User: The target is ureidoglycolate hydrolase from Alphaproteobacteria: MTSGHGIEIETLTPEAFAPFGRVFHPHEIPDFDLPTKSVHRFPWQCDGPLILQLISFKPQPFKVHKIERHFHVTESRMHIGGSPTVIVVSEPAEEVPTPAKLRAFRLDRQGIMFKLGTWHAVDAYPLGNEPGLFLFLSDKETQSELFDNPVAEPKRSIIRTYDENPPEILVD
The starting nanobody, numbered sequentially along its chain: EVQLVESGGGLVQTGDSLRLSCAASGSMDGVEAMAWFRQAPGKQRELVARVTSGGDLWYADFAKVRFTISRDTAKQTVYLQMSSLRPEDTAVYYCAVRKWDLAYWGQGTQVTVSS

Co-folded model of the target and the binder:
């Protein structure tokens, strides 16, 4: 049915996600290996004040309407509860990704950090009847341009809309 | 992809010094850390020392006084200088590199310290 337009949901692994960013998973080479703990660092890039948000993504149709990318923060998202939730991404690029370049990953108590410029769907897509709950780390100025004081042409982000036949996520 | 080759291991006596070398080939873009691990027979592999791309050093407690990690960026080589060797330092020593979220491992070099 959805041949050529459907996005299959992948298992989230560091290898599969590498073109888009990092997965919060212990490094094989810890930054520190102490008697009672090992420390694994994931360096952030951000040129302004940070903001930590809790976002509840409501169940919604599995269609990708809007996609965005940010240039001033390596935005991070950690699924902490509710339904397992799908994110949709594409590699950093100047052009809006065609549907064939979109990839989808299931997050269930897992977290990621995007590279600067990684395309990602504005929304995330819960796989159940409950919302997907995320800790969401970004910078205040990026969020201000999108929410607090929205502007027609953001300076820190690019947002694009799929006007016709929005790409669909294939759910079994 | 990064390929790693260790050298410099061997049989030595208690109190001797050894210098291990690890030559890296391939792209080093995105390398965040280079490290030495060791694995003695019947034991788990353990981190000995690591150096970040920014030059920050870390050593396990058993290595702090006697071992020094260093690198030669131009040669893409990391070293482990080991001094005052003891029989308990006997192990296979592995070089490792972390490139983003992925680790690459050498095949290891045997160090044997006789009493």
């Amino acid at each position: 049915m959805t041949s050529g337009h459907g996005i299959e949901i992948e298992t989230l692994t560091p290898e599969a996600f590498a073109p888009f960013g990092r997965v919060f998973h212990p490094h094989e080479i810890p930054d520190f290996d102490l008697p009672t703990k090992s420390v694994h660092r994931f360096p952030w890039q951000c040129d302004g004040p940070l903001i930590l948000q809790l976002i509840s993504f409501k169940p919604q149709p599995f269609k990708v309407h809007k996609i965005e990318r940010h240039f001033h923060v390596t935005e991070s998202r950690m699924h902490i509860g509710g339904s397992p939730t799908v994110i949709v991404v594409s590699e950093p690029a100047e052009e809006v990704p065609t549907p064939a370049k979109l990839r989808a990953f299931r997050l269930d108590r897992q977290g990621i950090m995007f590279k600067l410029g990684t395309w990602h769907a504005v929304d995330a897509y819960p796989l159940g009847n409950e919302p997907g709950l995320f800790l969401f780390l970004s910078d205040k100025e990026t969020q201000s341009e999108l929410f607090d004081n929205p502007v027609a042409e953001p300076k820190r982000s690019i947002i694009r809309t799929y006007d016709e036949n929005p790409p669909e996520i294939l759910v079994d | 992809e990064v390929q790693l080759v260790e050298s410099g291991g061997g049989l030595v006596q208690t109190g001797d010094s050894l210098r291990l070398s690890c030559a890296a080939s391939g792209s080093m873009d995105g390398v965040e850390a280079m490290a030495w691990f060791r694995q003695a027979p019947g034991k788990q592999r353990e981190l000995v020392a690591r150096v970040t791309s920014g030059g920050d050093l870390w050593y396990a407690d058993f290595a702090k006084v006697r071992f020094t990690i260093s690198r030669d960026t131009a040669k893409q080589t990391v070293y482990l200088q080991m001094s005052s060797l003891r029989p308990e330092d006997t192990a296979v020593y592995y070089c490792a590199v972390r490139k983003w979220d992925l680790a690459y491992w050498g095949q290891g070099t045997q160090v044997t310290v006789s009493s």

Model: All structures and binding effects here come from computational prediction, with no laboratory measurement behind them.

User: The first candidate combines E32->I and L102->V. Binder E32, in CDR1, forms a salt bridge with target R22, and binder L102, in CDR3, rests against target E15. Where does it stand relative to the starting design?

Model: Behind it in predicted binding, so the start remains the incumbent. The candidate cannot be placed reliably on the target. Losing the salt bridge is a plausible cause, but shortening the leucine could also matter.

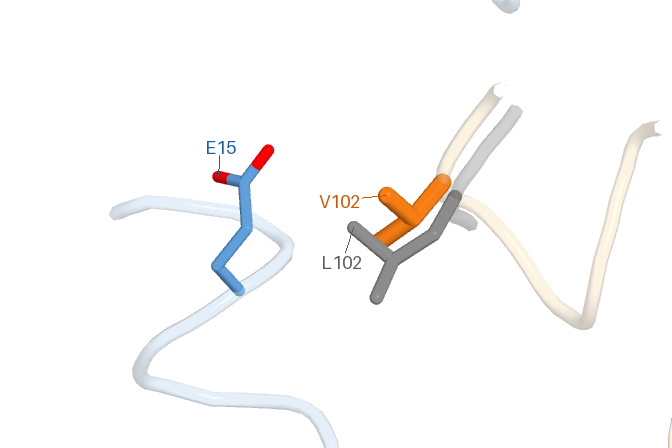
Binder L102->V near target E15, with the old side chain gray, the new one orange and the target blue. Here and below, any dashes link polar atoms that lie close in one sampled model; the text goes by what most predictions agree on, which may be fewer bonds.

User: Binder A33, in CDR1, has no consistent target contact. Does A33->I make this a weaker binder?

Model: No, it is predicted to be stronger, and it becomes the incumbent. I33 lies against target I29 and D31, while target I29 gains binder A103 as a partner and loses binder A35. The larger hydrophobic side chain probably fills space that alanine leaves empty.

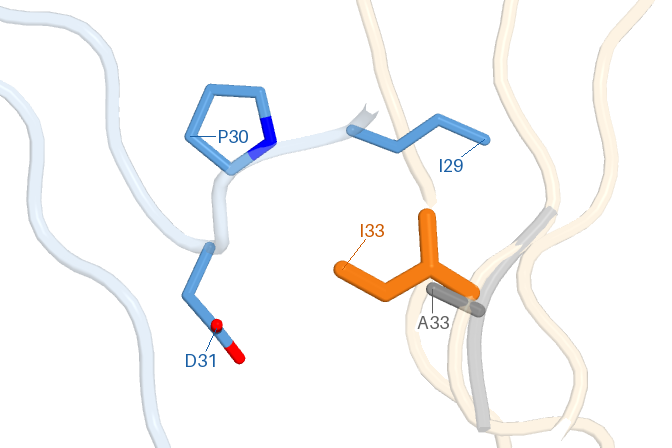
Binder A33->I beside target I29, P30 and D31.

User: L102->I changes the binder leucine touching target E15. Is this candidate predicted to be the better binder?

Model: No, predicted comparable, so the incumbent stays. Isoleucine also touches E15, suggesting that either branching pattern serves.

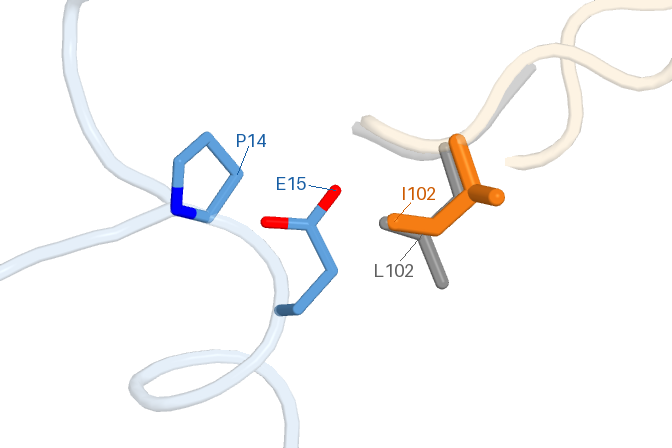
Binder L102->I with target P14 and E15.

User: Binder R50, in CDR2, hydrogen-bonds to the backbone of target D31, and binder A103, in CDR3, sits against target E28 and I29. What are R50->N and A103->W together likely to do to binding?

Model: Likely diminish it greatly, and neither is kept. No dependable bound arrangement emerges. Asparagine may be too short for the hydrogen bond, or tryptophan too bulky for alanine's place; their effects cannot be separated.

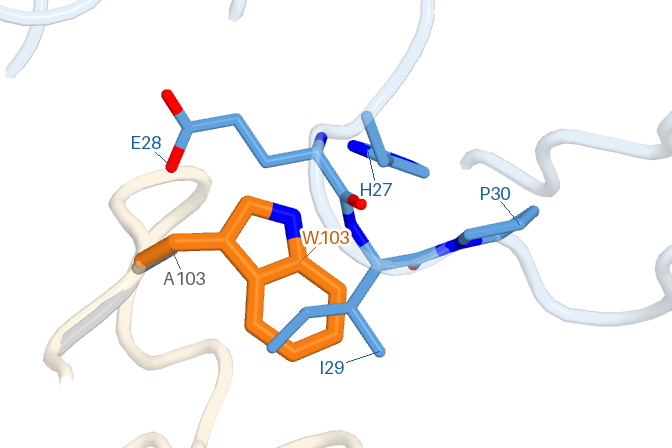
Binder A103->W, superimposed on the earlier design's pose, with target H27, E28, I29 and P30.

User: E32->Q and L102->K alter the binder's salt bridge to target R22 and its contact with target E15. Where does this pair stand against the incumbent?

Model: Behind it in the prediction, so both are dropped. K102 forms salt bridges with target E15 and E28, and the binder backbone gains hydrogen bonds to E28. However, Q32 only grazes R22, and binder D101 loses its own bridge to R22 and sits near the like-charged E15. The new attractions apparently fail to offset these costs.

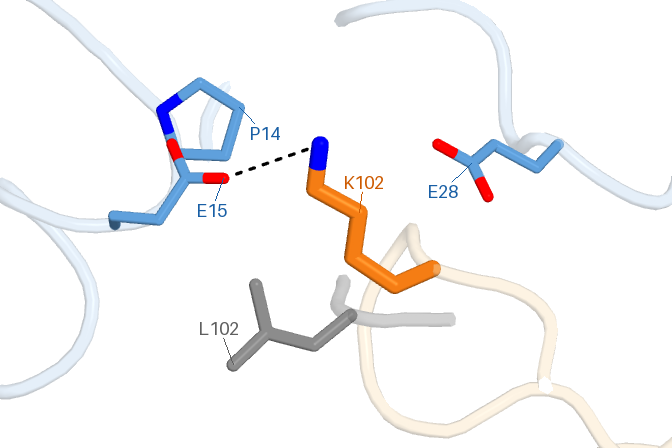
Binder L102->K among target P14, E15 and E28.

User: Does L102->Y alone, replacing the leucine against target E15, weaken the binder?

Model: It is modelled as roughly equivalent, and leucine stays. Tyrosine keeps the E15 contact, while binder D101 loses a hydrogen bond to the backbone of target V23. The ring finds no new partner, which may be why it adds nothing.

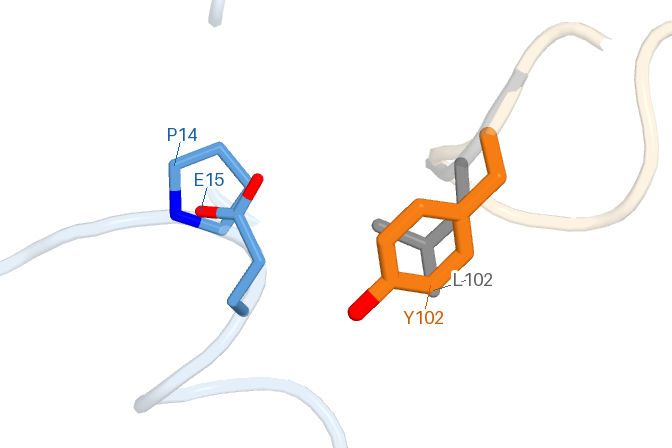
Binder L102->Y next to target P14 and E15.

User: In CDR3, binder R98 touches target H27 and I29, hydrogen-bonds to the I29 backbone and forms a salt bridge with D31. Binder D101 pairs with target R22 and hydrogen-bonds to the V23 backbone. Is R98->K with D101->K predicted to bind better?

Model: No, predicted far worse, and the incumbent holds. The candidate's position on the target is uncertain. Lysine at 98 may not reproduce arginine's hydrogen bonding, and lysine at 101 may repel R22. Either could be responsible.

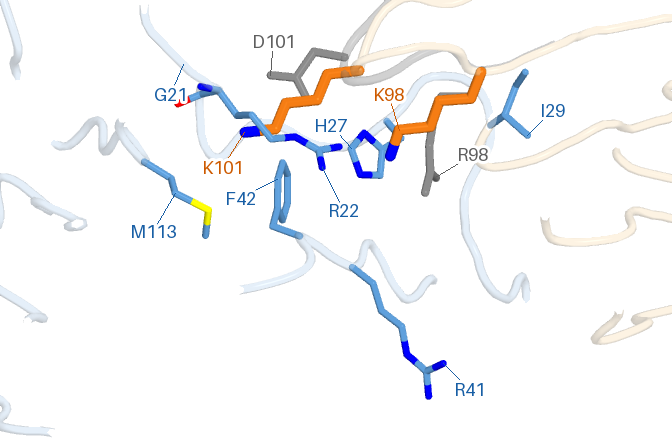
Binder R98->K and D101->K, overlaid on the earlier design's pose, with target residues including R22, H27 and I29.

User: Binder W100, in CDR3, hydrogen-bonds through its backbone to target R22. What is W100->G likely to do to binding?

Model: It is expected to enhance it, and G100 joins I33 in the incumbent. The backbone bond survives, and binder L102 now reaches target P14. Tryptophan's side chain seems to contribute little, so removing it may let the loop settle better.

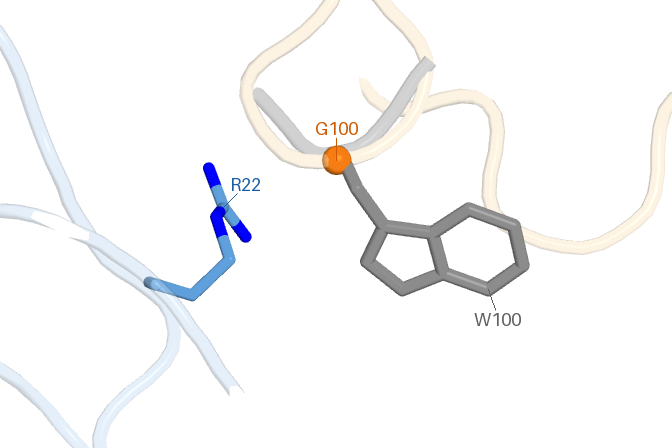
Binder W100->G beside target R22.

User: Binder G100 now makes that bond to target R22, and binder L102 touches target P14 and E15. Where does G100->D with L102->I stand?

Model: Behind the incumbent in computed binding, so neither is retained. D100 hardly meets R22, I102 has no lasting contact, and binder D101 loses its R22 salt bridge. Since L102->I is neutral in an earlier background, suspicion falls on aspartate unsettling the loop, though it is not isolated here.

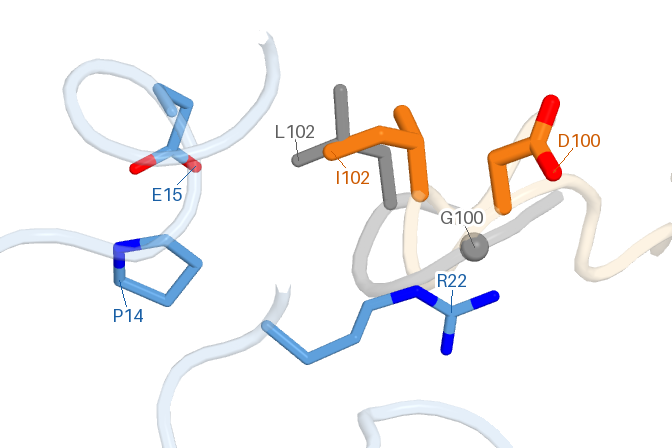
Binder G100->D and L102->I with target P14, E15 and R22.

User: Binder D101 touches target P14, forms the R22 salt bridge, and hydrogen-bonds to target H27 and the V23 backbone. Does D101->P make the binder weaker?

Model: Not weaker, just about equivalent in the prediction, so the incumbent keeps aspartate. Proline gives up those polar bonds and nestles against target P14, A18 and R22, while binder L102 leaves P14. Nonpolar packing seems to compensate.

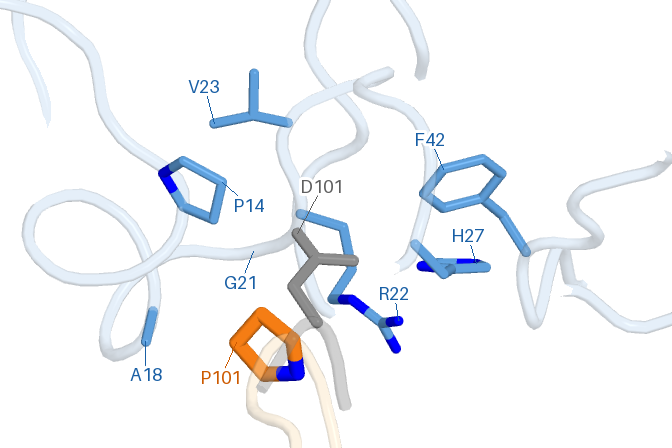
Binder D101->P with nearby target residues including P14, A18, R22, V23 and H27.

User: Binder I33 lies against target I29 and D31. Is the I33->H candidate predicted to be the better binder?

Model: No, predicted much worse, and isoleucine stays. Histidine touches both residues and even adds a hydrogen bond to D31, so the contacts do not explain the drop. Burying a polar ring beside I29 may be costly.

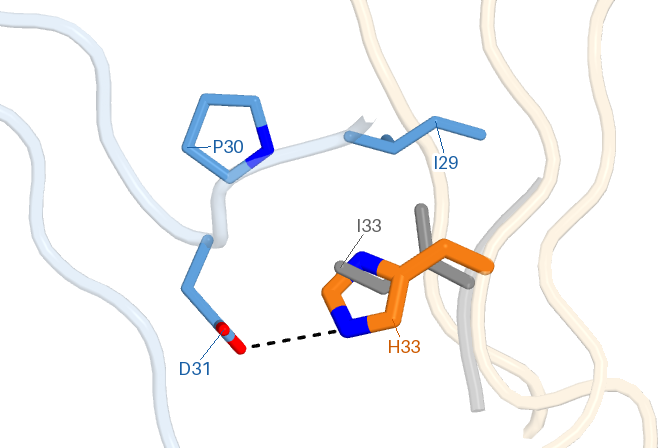
Binder I33->H by target I29, P30 and D31.

User: G100->Y with D101->P replaces the binder glycine bonded to target R22 and the aspartate contacting target P14, R22, V23 and H27. What is that likely to do to binding?

Model: Enhance it, according to the prediction, and both substitutions enter the incumbent. Y100 lies against R22 and H27 and takes over the hydrogen bond to the V23 backbone. P101 meets the target helix at P14, E15 and A18. Proline alone is neutral, so tyrosine appears to supply the gain, at least alongside proline. Unlike the original tryptophan, it packs against the target.

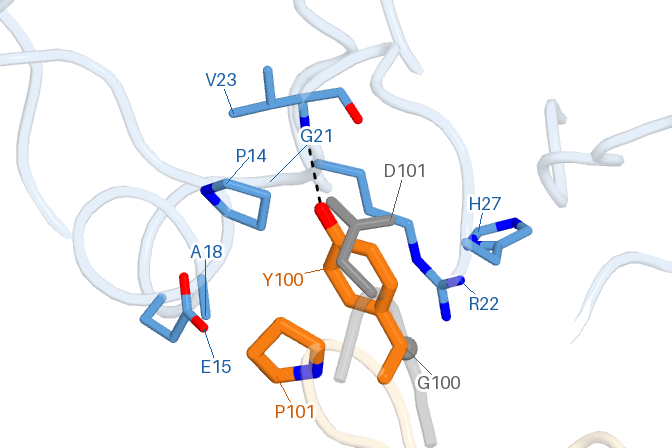
Binder G100->Y and D101->P with target residues including P14, E15, A18, R22, V23 and H27.

User: Binder V97, in CDR3, only brushes target I29. Where does V97->I stand relative to the incumbent?

Model: Level with it in predicted binding, so valine remains. Isoleucine also scarcely reaches I29, suggesting a position peripheral to the interface.

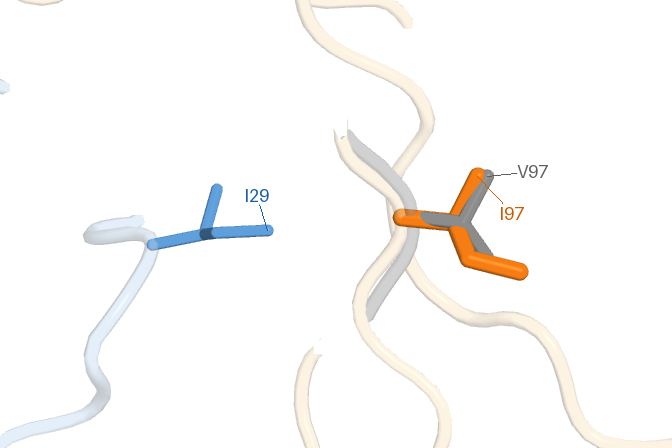
Binder V97->I near target I29.

User: Binder Y100 contacts target R22, H27 and the V23 backbone. Does Y100->K weaken the binder?

Model: Yes, it is predicted to be far weaker, and tyrosine is kept. There is no trustworthy bound model to inspect. Lysine lacks the ring and hydroxyl, and its positive charge probably sits poorly beside R22.

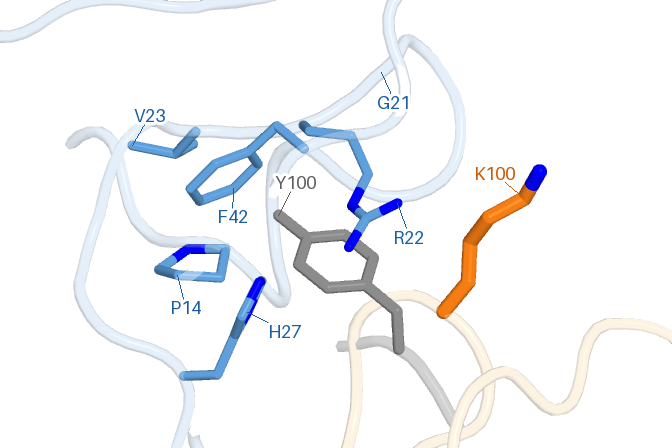
Binder Y100->K with target residues including R22, V23 and H27.

User: Binder L102 still rests on target E15. With Y100 and P101 in place, is L102->I predicted to bind better?

Model: No, predicted comparable, and the incumbent is unchanged. Isoleucine only skims E15, so that contact probably contributes little.

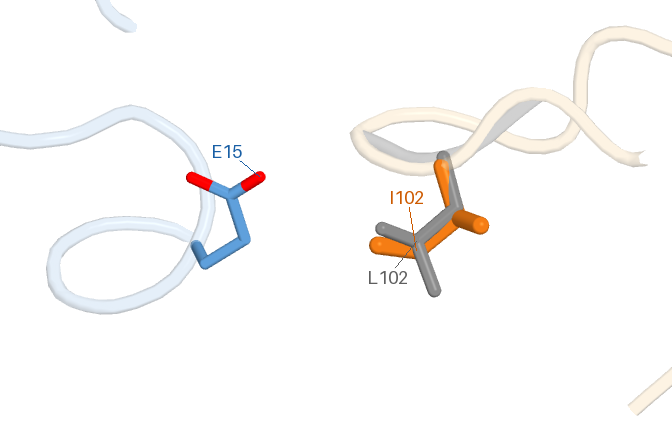
Binder L102->I beside target E15.

User: Which design is best overall?

Model: The incumbent carrying A33->I, W100->Y and D101->P, predicted to bind far better than the start, with a confidently modelled interface.

Its sequence: EVQLVESGGGLVQTGDSLRLSCAASGSMDGVEIMAWFRQAPGKQRELVARVTSGGDLWYADFAKVRFTISRDTAKQTVYLQMSSLRPEDTAVYYCAVRKYPLAYWGQGTQVTVSS

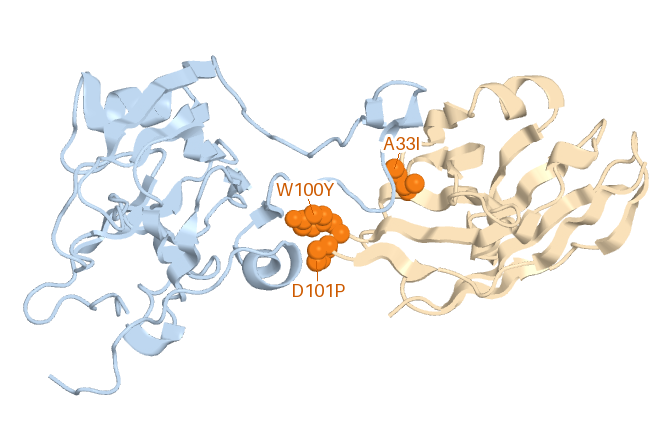
The whole final complex, with the target pale blue, the binder pale orange and side chains that differ from the start as orange spheres.

User: What does this target want from a binder?

Model: Along target H27 to D33, the predictions favor hydrophobic packing supported by arginines. Binder I33 covers target D31, binder F37, A96 and A103 surround target I29, and binder L47 and W58 meet target D33, with W58 also on target F32. Binder R50 and R98 hydrogen-bond to the target backbone, and R98 pairs with D31, although neither arginine is tested alone.

Around target R22, they favor a tyrosine at binder position 100 that both packs and hydrogen-bonds, with proline at 101 against the neighboring helix. The acidic binder E32 looks worth keeping, since both candidates lacking it fall behind, though each also changes position 102. On their own, isoleucine or tyrosine at 102 and isoleucine at 97 make little difference.

The predictions argue against histidine at binder position 33 and lysine at 100, and less directly against aspartate at 100. They also strongly disfavor R50->N with A103->W, and R98->K with D101->K. An added hydrogen bond or salt bridge does not by itself ensure better predicted binding.